Designing a minibinder against a DUF4177 protein

A methionine, flexible and oily, projects from a helix at the binding site of the target, a DUF4177 domain-containing protein from Anaerolineae. Nothing here is measured in a lab: structures and outcomes alike come from computer prediction.

Target sequence: MARRWEYCLLACTPMTGLDDEGVRCAYQIIGPEGSTTSELYVKESLPLVAIERLLNMLGADGWELVAYDTTTNRGVFKREKA

Starting binder, 80 residues: SKKRKEKLLDIAFEIFFAGADASPDGKFSKKLVLEAIDEFDFEPEYKDFKESLKEAIKSIKTSSLLEANQQLTNFVRQYQ

Predicted starting complex, target first:
Amino acid sequence: MARRWEYCLLACTPMTGLDDEGVRCAYQIIGPEGSTTSELYVKESLPLVAIERLLNMLGADGWELVAYDTTTNRGVFKREKA
Amino acid sequence: SKKRKEKLLDIAFEIFFAGADASPDGKFSKKLVLEAIDEFDFEPEYKDFKESLKEAIKSIKTSSLLEANQQLTNFVRQYQ
């Protein structure tokens, strides 16, 4: 049985919400089925919390982090193809 | 308005993550999110939103938290 890998790219931009009421992360995921753009909202003061939640949600879908660039907030993930 | 929409997003995602944090396998669970909706103290002006949110959660057909999050974001942004 031959194993196959698929990949996705993440780009995210953490930002404060309106009137500093939380942290938002605008993100784009470019994967095998195309590109998705959305945002994540958290009620925390640290932008890293939004990134951490986003990474964990990808992990729950089986995506393994291959590399992450903390300067640009871009990551590469892989997952075994069914 | 923009400020009202942001408040609705804050409510929706506080509830969503309460359900997600309760999930033992890290997957999206309608049951856990619906329970979180029932436990959240909605101000009277958001009672119609509460019922619409329940219907939106019931309509989600994925176990992916990421996909459910995206569908919920779209719902709230289009909500009048």
């Amino acid at each position: 049985m031959a194993r196959r890998w698929e990949y996705c790219l993440l780009a995210c931009t953490p930002m404060t919400g309106l009137d500093d009421e939380g942290v938002r992360c605008a993100y784009q995921i470019i994967g095998p089925e195309g590109s998705t753009t959305s945002e994540l909202y958290v009620k925390e003061s640290l932008p890293l919390v939004a990134i951490e939640r986003l990474l964990n949600m990808l992990g729950a879908d089986g995506w393994e982090l291959v590399a992450y660039d903390t300067t640009t907030n871009r990551g590469v993930f892989k997952r075994e193809k069914a | 308005s923009k400020k009202r929409k942001e408040k609705l997003l804050d409510i929706a995602f506080e509830i969503f993550f309460a359900g997600a944090d309760a999930s033992p396998d890290g997957k999206f669970s309608k049951k856990l999110v619906l329970e979180a909706i029932d436990e959240f103290d909605f101000e009277p002006e958001y009672k119609d939103f509460k019922e619409s949110l329940k219907e939106a959660i019931k309509s989600i057909k994925t176990s992916s938290l990421l996909e459910a999050n995206q569908q919920l974001t779209n719902f709230v942004r289009q909500y009048q």

At the start, binder Phe17 in helix 1 and Leu65 and Leu66 in helix 4 gather around that methionine, target Met57. Each round mutates the template, meaning the best binder so far.

Problem 1. What follows from changing aspartate 10 to asparagine in helix 1?

Solution. The variant comes out ahead in the prediction and becomes the template. Binder Asp10 sits near another negative charge, target Glu21, whereas Asn10 hydrogen bonds to target Arg24. The neutral amide probably relieves repulsion while remaining polar.

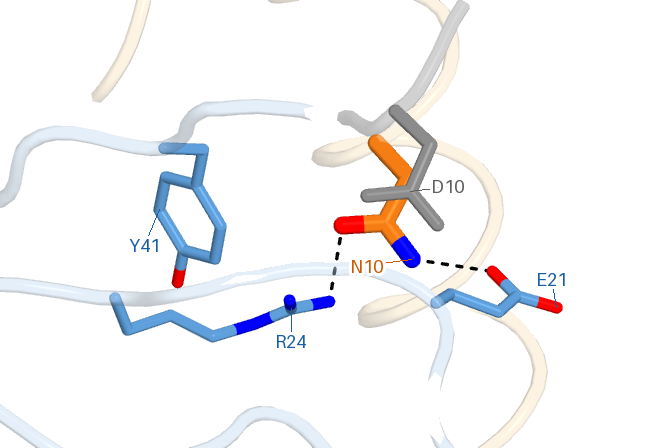
Aspartate 10 to asparagine, with the old side chain gray, the new one orange, and target Glu21, Arg24 and Tyr41 blue. Here and below, any dashes link polar atoms that lie close in one sampled model; the text follows the consensus of the predictions, so the two can differ.

Problem 2. How does the binder fare with serine 64 to glutamate in a loop, plus asparagine 69 to histidine in helix 4?

Solution. It is predicted to bind far more weakly, and the template stays. Binder Ser64 hydrogen bonds to target Asp61, and binder Asn69 to target Tyr27 and the Glu39 backbone. The variant cannot be placed reliably, so its contacts are unknown. Glutamate may repel Asp61, or histidine may fit poorly, but neither mutation is isolated.

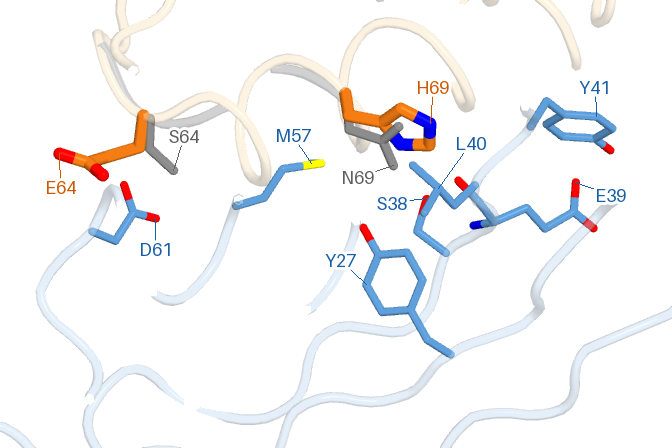
Serine 64 to glutamate and asparagine 69 to histidine, laid onto the earlier pose near target Tyr27, Glu39 and Asp61.

Problem 3. What does leucine 65 to proline do at the start of helix 4?

Solution. It is computed to be highly favorable and is carried forward. Leu65 touches target Met57, while Pro65 rests against both Met57 and Ala60. Proline often suits a helix's first turn and may steady this one. The gain comes even though binder Glu6 leaves target Leu18 and binder Lys27 loses its hydrogen bond to the target's Ala60 backbone.

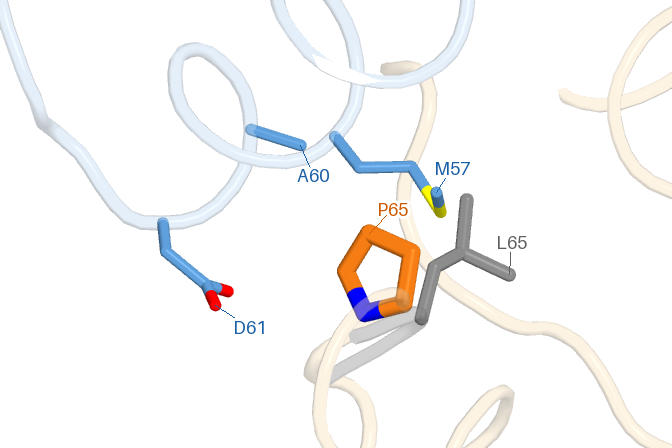
Leucine 65 to proline, beside target Met57, Ala60 and Asp61.

Problem 4. What is the effect of phenylalanine 17 to leucine in helix 1?

Solution. The variant falls far behind in the prediction and is dropped. Phe17 lies against target Leu40, Arg53 and Met57, and Leu17 trades Met57 for Val42, while binder Phe16 picks up Met57. The smaller side chain may fill this patch less well in this template.

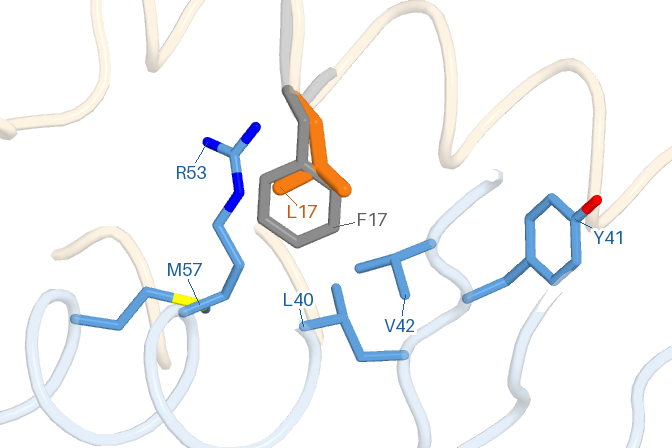
Phenylalanine 17 to leucine, among target Leu40, Val42, Arg53 and Met57.

Problem 5. How does threonine 73 to valine, in helix 4, compare with the template?

Solution. The prediction is about level, so the template stands. Both of these similarly sized side chains touch target Glu39, suggesting that the hydroxyl adds little. Other contacts shift without net effect, including a move of binder Phe17 from target Met57 to Val42.

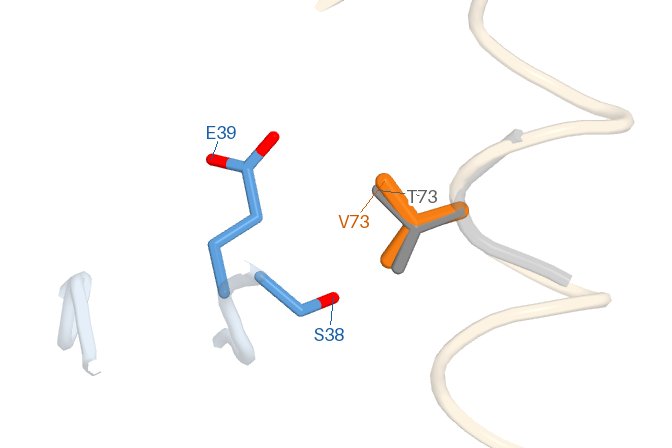
Threonine 73 to valine, next to target Ser38 and Glu39.

Problem 6. What happens when phenylalanine 13 to glutamine, in helix 1, accompanies threonine 73 to valine?

Solution. This design is predicted to bind more tightly, and both mutations enter the template. Phe13 lies along target Glu39, Leu40 and Tyr41. Gln13 keeps Leu40 and Tyr41 and adds a hydrogen bond to the Tyr41 backbone, while binder Val73 stays against Glu39. Since valine alone is neutral, glutamine probably drives the gain by satisfying an exposed backbone group on the target strand.

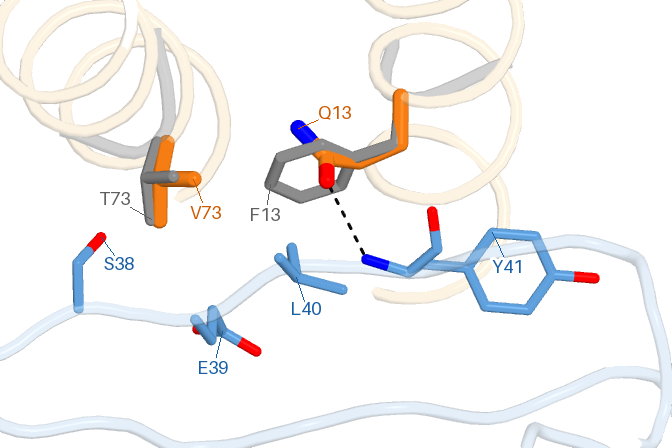
Phenylalanine 13 to glutamine and threonine 73 to valine, along target Glu39, Leu40 and Tyr41.

Problem 7. Where does proline 65 to tyrosine leave the design?

Solution. It comes out behind in the prediction, so proline stays. Tyr65 retains target Met57 but gives up Ala60, and binder Glu6 loses its salt bridge to target Arg24. Leucine also misses Ala60, which supports the idea that the compact proline ring fits this corner better.

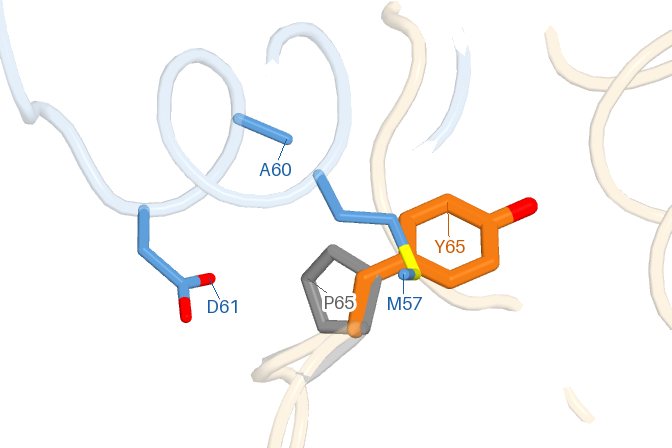
Proline 65 to tyrosine, near target Met57, Ala60 and Asp61.

Problem 8. With Gln13 and Val73 now in the binder, what does phenylalanine 17 to leucine do?

Solution. Predicted binding is essentially unchanged, and Phe17 is retained. Leu17 keeps target Leu40 and Arg53 and again loses Met57, but now binder Leu9 touches target Arg24, and binder Asn10 and Gln13 hydrogen bond to it. These contacts may compensate. The contrast with round 4 shows that a mutation's effect can depend on its template.

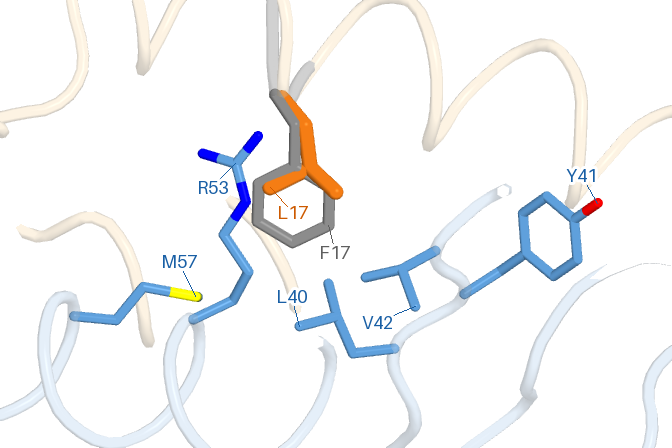
Phenylalanine 17 to leucine, facing target Leu40, Arg53 and Met57.

Problem 9. What comes of glycine 26 to isoleucine in a binder loop?

Solution. The mutation is computed to be unfavorable and is set aside. Gly26 only grazes target Ala60, whereas Ile26 presses against Asn56 and Ala60, and binder Gln70 reaches target Thr36. The added contacts do not explain the loss. Perhaps the loop needs a backbone shape that glycine adopts more easily.

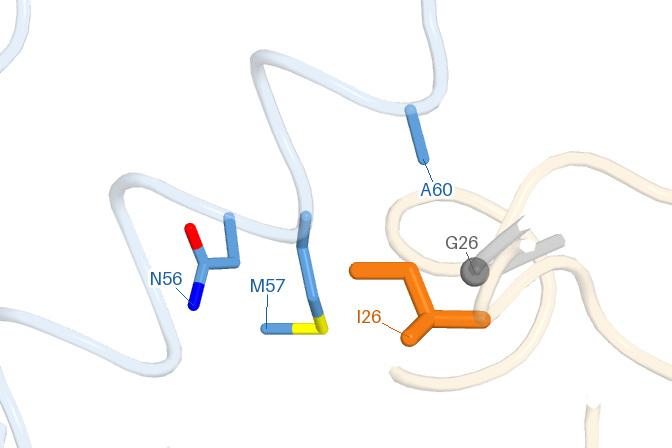
Glycine 26 to isoleucine, by target Asn56, Met57 and Ala60.

Problem 10. How do asparagine 10 to tryptophan and phenylalanine 17 to glutamine perform together?

Solution. Much weaker binding is predicted, and neither is kept. Binder position 10 moves from target Tyr41 to Lys43. Gln17 touches and hydrogen bonds to target Arg53 but abandons Leu40 and Met57. Salt bridges from binder Glu6 and Asp21 to target Arg24 and Arg53, respectively, also vanish. Lost hydrophobic cover is a plausible cause, though tryptophan may share the blame.

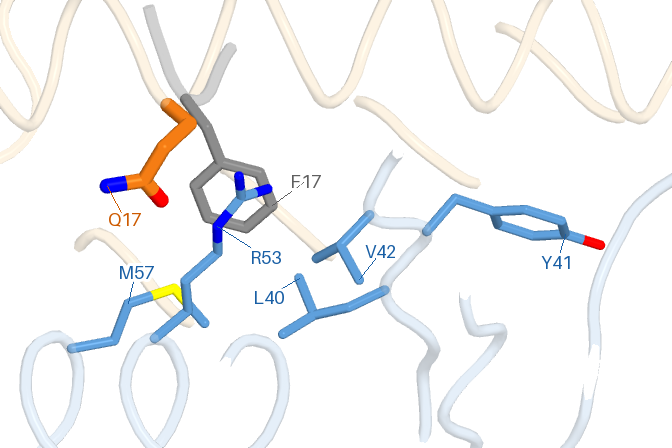
Phenylalanine 17 to glutamine, with target Leu40, Arg53 and Met57.

Problem 11. What is expected from glutamine 13 to tryptophan?

Solution. The variant trails in the prediction, so glutamine remains. Trp13 spreads over target Arg24, Glu39, Leu40 and Tyr41 but lacks glutamine's hydrogen bond to the Tyr41 backbone. Among other shifts, binder Glu6 loses its salt bridge to Arg24. As with phenylalanine, a broad ring seems worth less here than a well-placed amide.

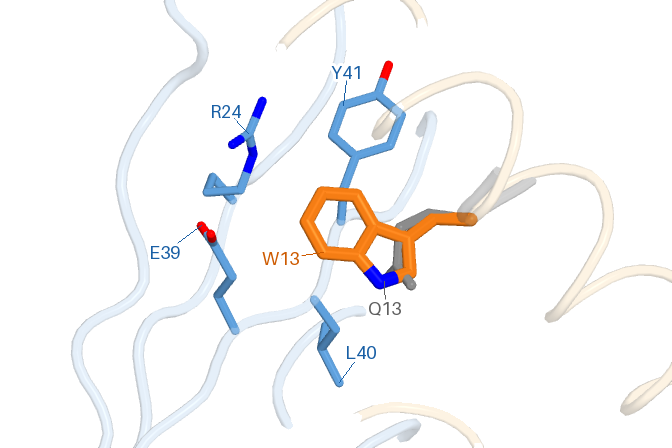
Glutamine 13 to tryptophan, against target Arg24, Glu39, Leu40 and Tyr41.

Problem 12. How does the design respond to valine 73 to arginine?

Solution. It is predicted to bind more weakly, and valine stays. Val73 simply touches target Glu39, while Arg73 adds a salt bridge to it and a hydrogen bond to its backbone. However, binder Asn69 loses its hydrogen bond to target Tyr27, and binder Leu9 leaves Glu39. The long side chain may cost its neighbors more than it contributes.

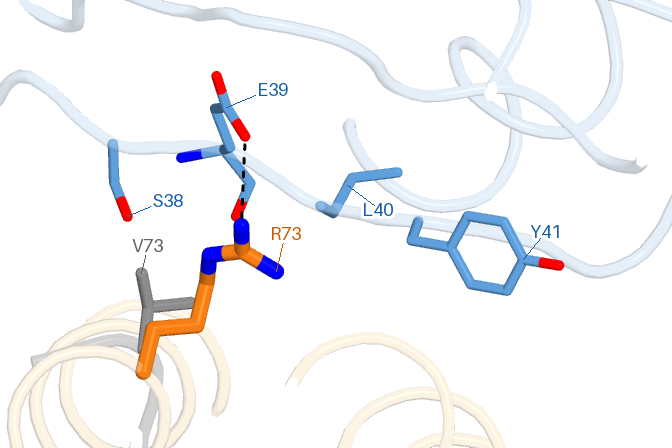
Valine 73 to arginine, alongside target Ser38, Glu39, Leu40 and Tyr41.

Problem 13. What results from arginine 77 to tyrosine in helix 4?

Solution. The two designs roughly tie in the prediction, leaving the template as it is. Arg77 forms a salt bridge with target Glu39 but sits near the positive target Arg24. Tyr77 touches and hydrogen bonds to Glu39, so the lost attraction and the relieved repulsion may cancel.

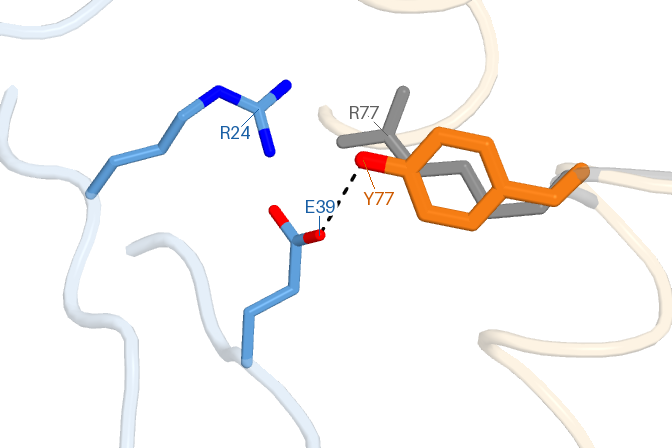
Arginine 77 to tyrosine, near target Arg24 and Glu39.

Problem 14. How does leucine 9 to isoleucine, in helix 1, turn out?

Solution. It is computed to be about neutral and is not adopted. Leu9 leans on target Glu39, which Ile9 scarcely reaches. Binder Gln70 gains target Ser38, while binder Glu6 loses its salt bridge to target Arg24. The exact shape of this side chain appears to matter little.

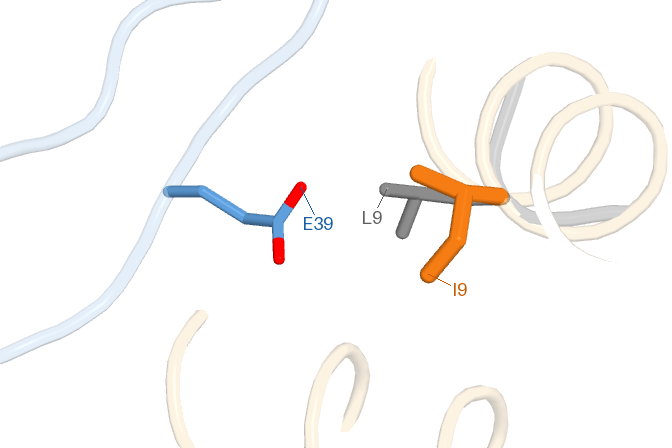
Leucine 9 to isoleucine, beside target Glu39.

Problem 15. What does phenylalanine 17 to tyrosine do?

Solution. Weaker binding is predicted, so phenylalanine stays. Tyr17 keeps target Arg53 but leaves Leu40 and Met57 for Tyr41 and Val42, hydrogen bonding to the Tyr41 backbone. The hydroxyl's need for a partner may draw the ring off the hydrophobic patch.

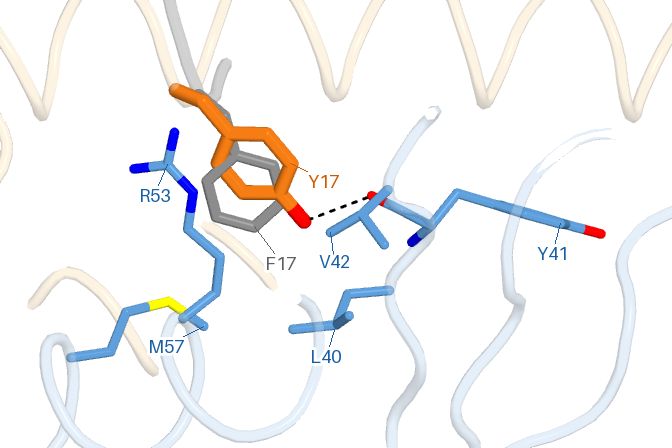
Phenylalanine 17 to tyrosine, among target Leu40, Tyr41, Val42, Arg53 and Met57.

Problem 16. What is the combined effect of glutamine 13 to isoleucine and arginine 77 to glutamate?

Solution. The pair lands far behind in the prediction and is discarded. Ile13 still touches target Tyr41 but loses Leu40 and the backbone hydrogen bond. Glu77 finds no stable partner in place of the salt bridge to target Glu39. Binder Asn69 also loses its hydrogen bonds to the target. Polar contacts along the strand seem to unravel, though neither mutation can be singled out.

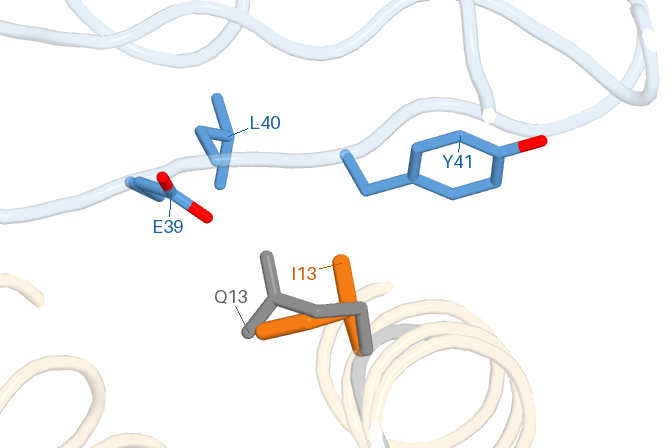
Glutamine 13 to isoleucine, along target Glu39, Leu40 and Tyr41.

Problem 17. What follows from asparagine 69 to phenylalanine?

Solution. It is computed to be strongly unfavorable, and asparagine is kept. Phe69 lies against target Leu40 and Met57 but cannot make asparagine's hydrogen bonds to Tyr27 and the Glu39 backbone. Farther away, binder Lys3 loses target Leu18 and Asp19, hinting that the bulky ring shifts the whole binder.

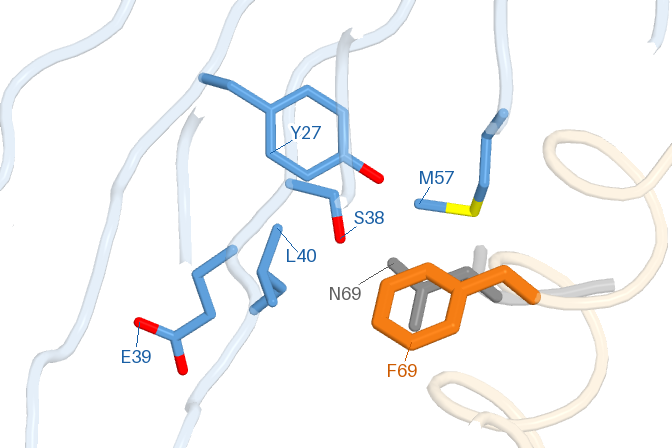
Asparagine 69 to phenylalanine, with target Tyr27, Glu39, Leu40 and Met57.

The best design overall carries aspartate 10 to asparagine, phenylalanine 13 to glutamine, leucine 65 to proline and threonine 73 to valine. It comes out far ahead of the start in the prediction, with a confidently modelled interface.

Final sequence: SKKRKEKLLNIAQEIFFAGADASPDGKFSKKLVLEAIDEFDFEPEYKDFKESLKEAIKSIKTSSPLEANQQLVNFVRQYQ

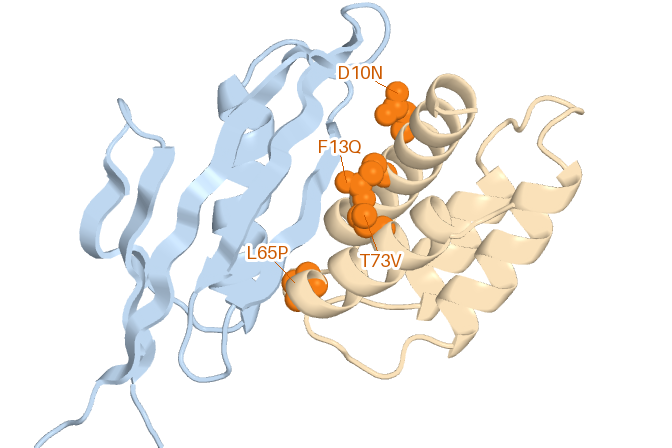
The whole final complex, with the target pale blue, the binder pale orange, and side chains that differ from the start as orange spheres.

Around target Met57, the predictions favor snug hydrophobic contact: proline at binder position 65, which also reaches target Ala60, and phenylalanine at 17, which also covers target Leu40 and Arg53. Leucine at 17 is tolerated in only one of two templates. Binder Leu66 completes this patch, and binder Asp21 and Ser64 pair with target Arg53 and Asp61, though none of these is tested alone.

Along the target's strands, the predictions favor amides: binder Gln13 for the backbone of target Tyr41, binder Asn69 for target Tyr27 and the Glu39 backbone, and neutral binder Asn10 in place of an acid near target Glu21. Binder position 73 suits a small threonine or valine, 77 accepts arginine or tyrosine, and 9 accepts leucine or isoleucine.

They disfavor polar groups at binder position 17, isoleucine in place of the loop glycine at 26, and bulky replacements at 13, 65, 69 or 73, even when those add new contacts.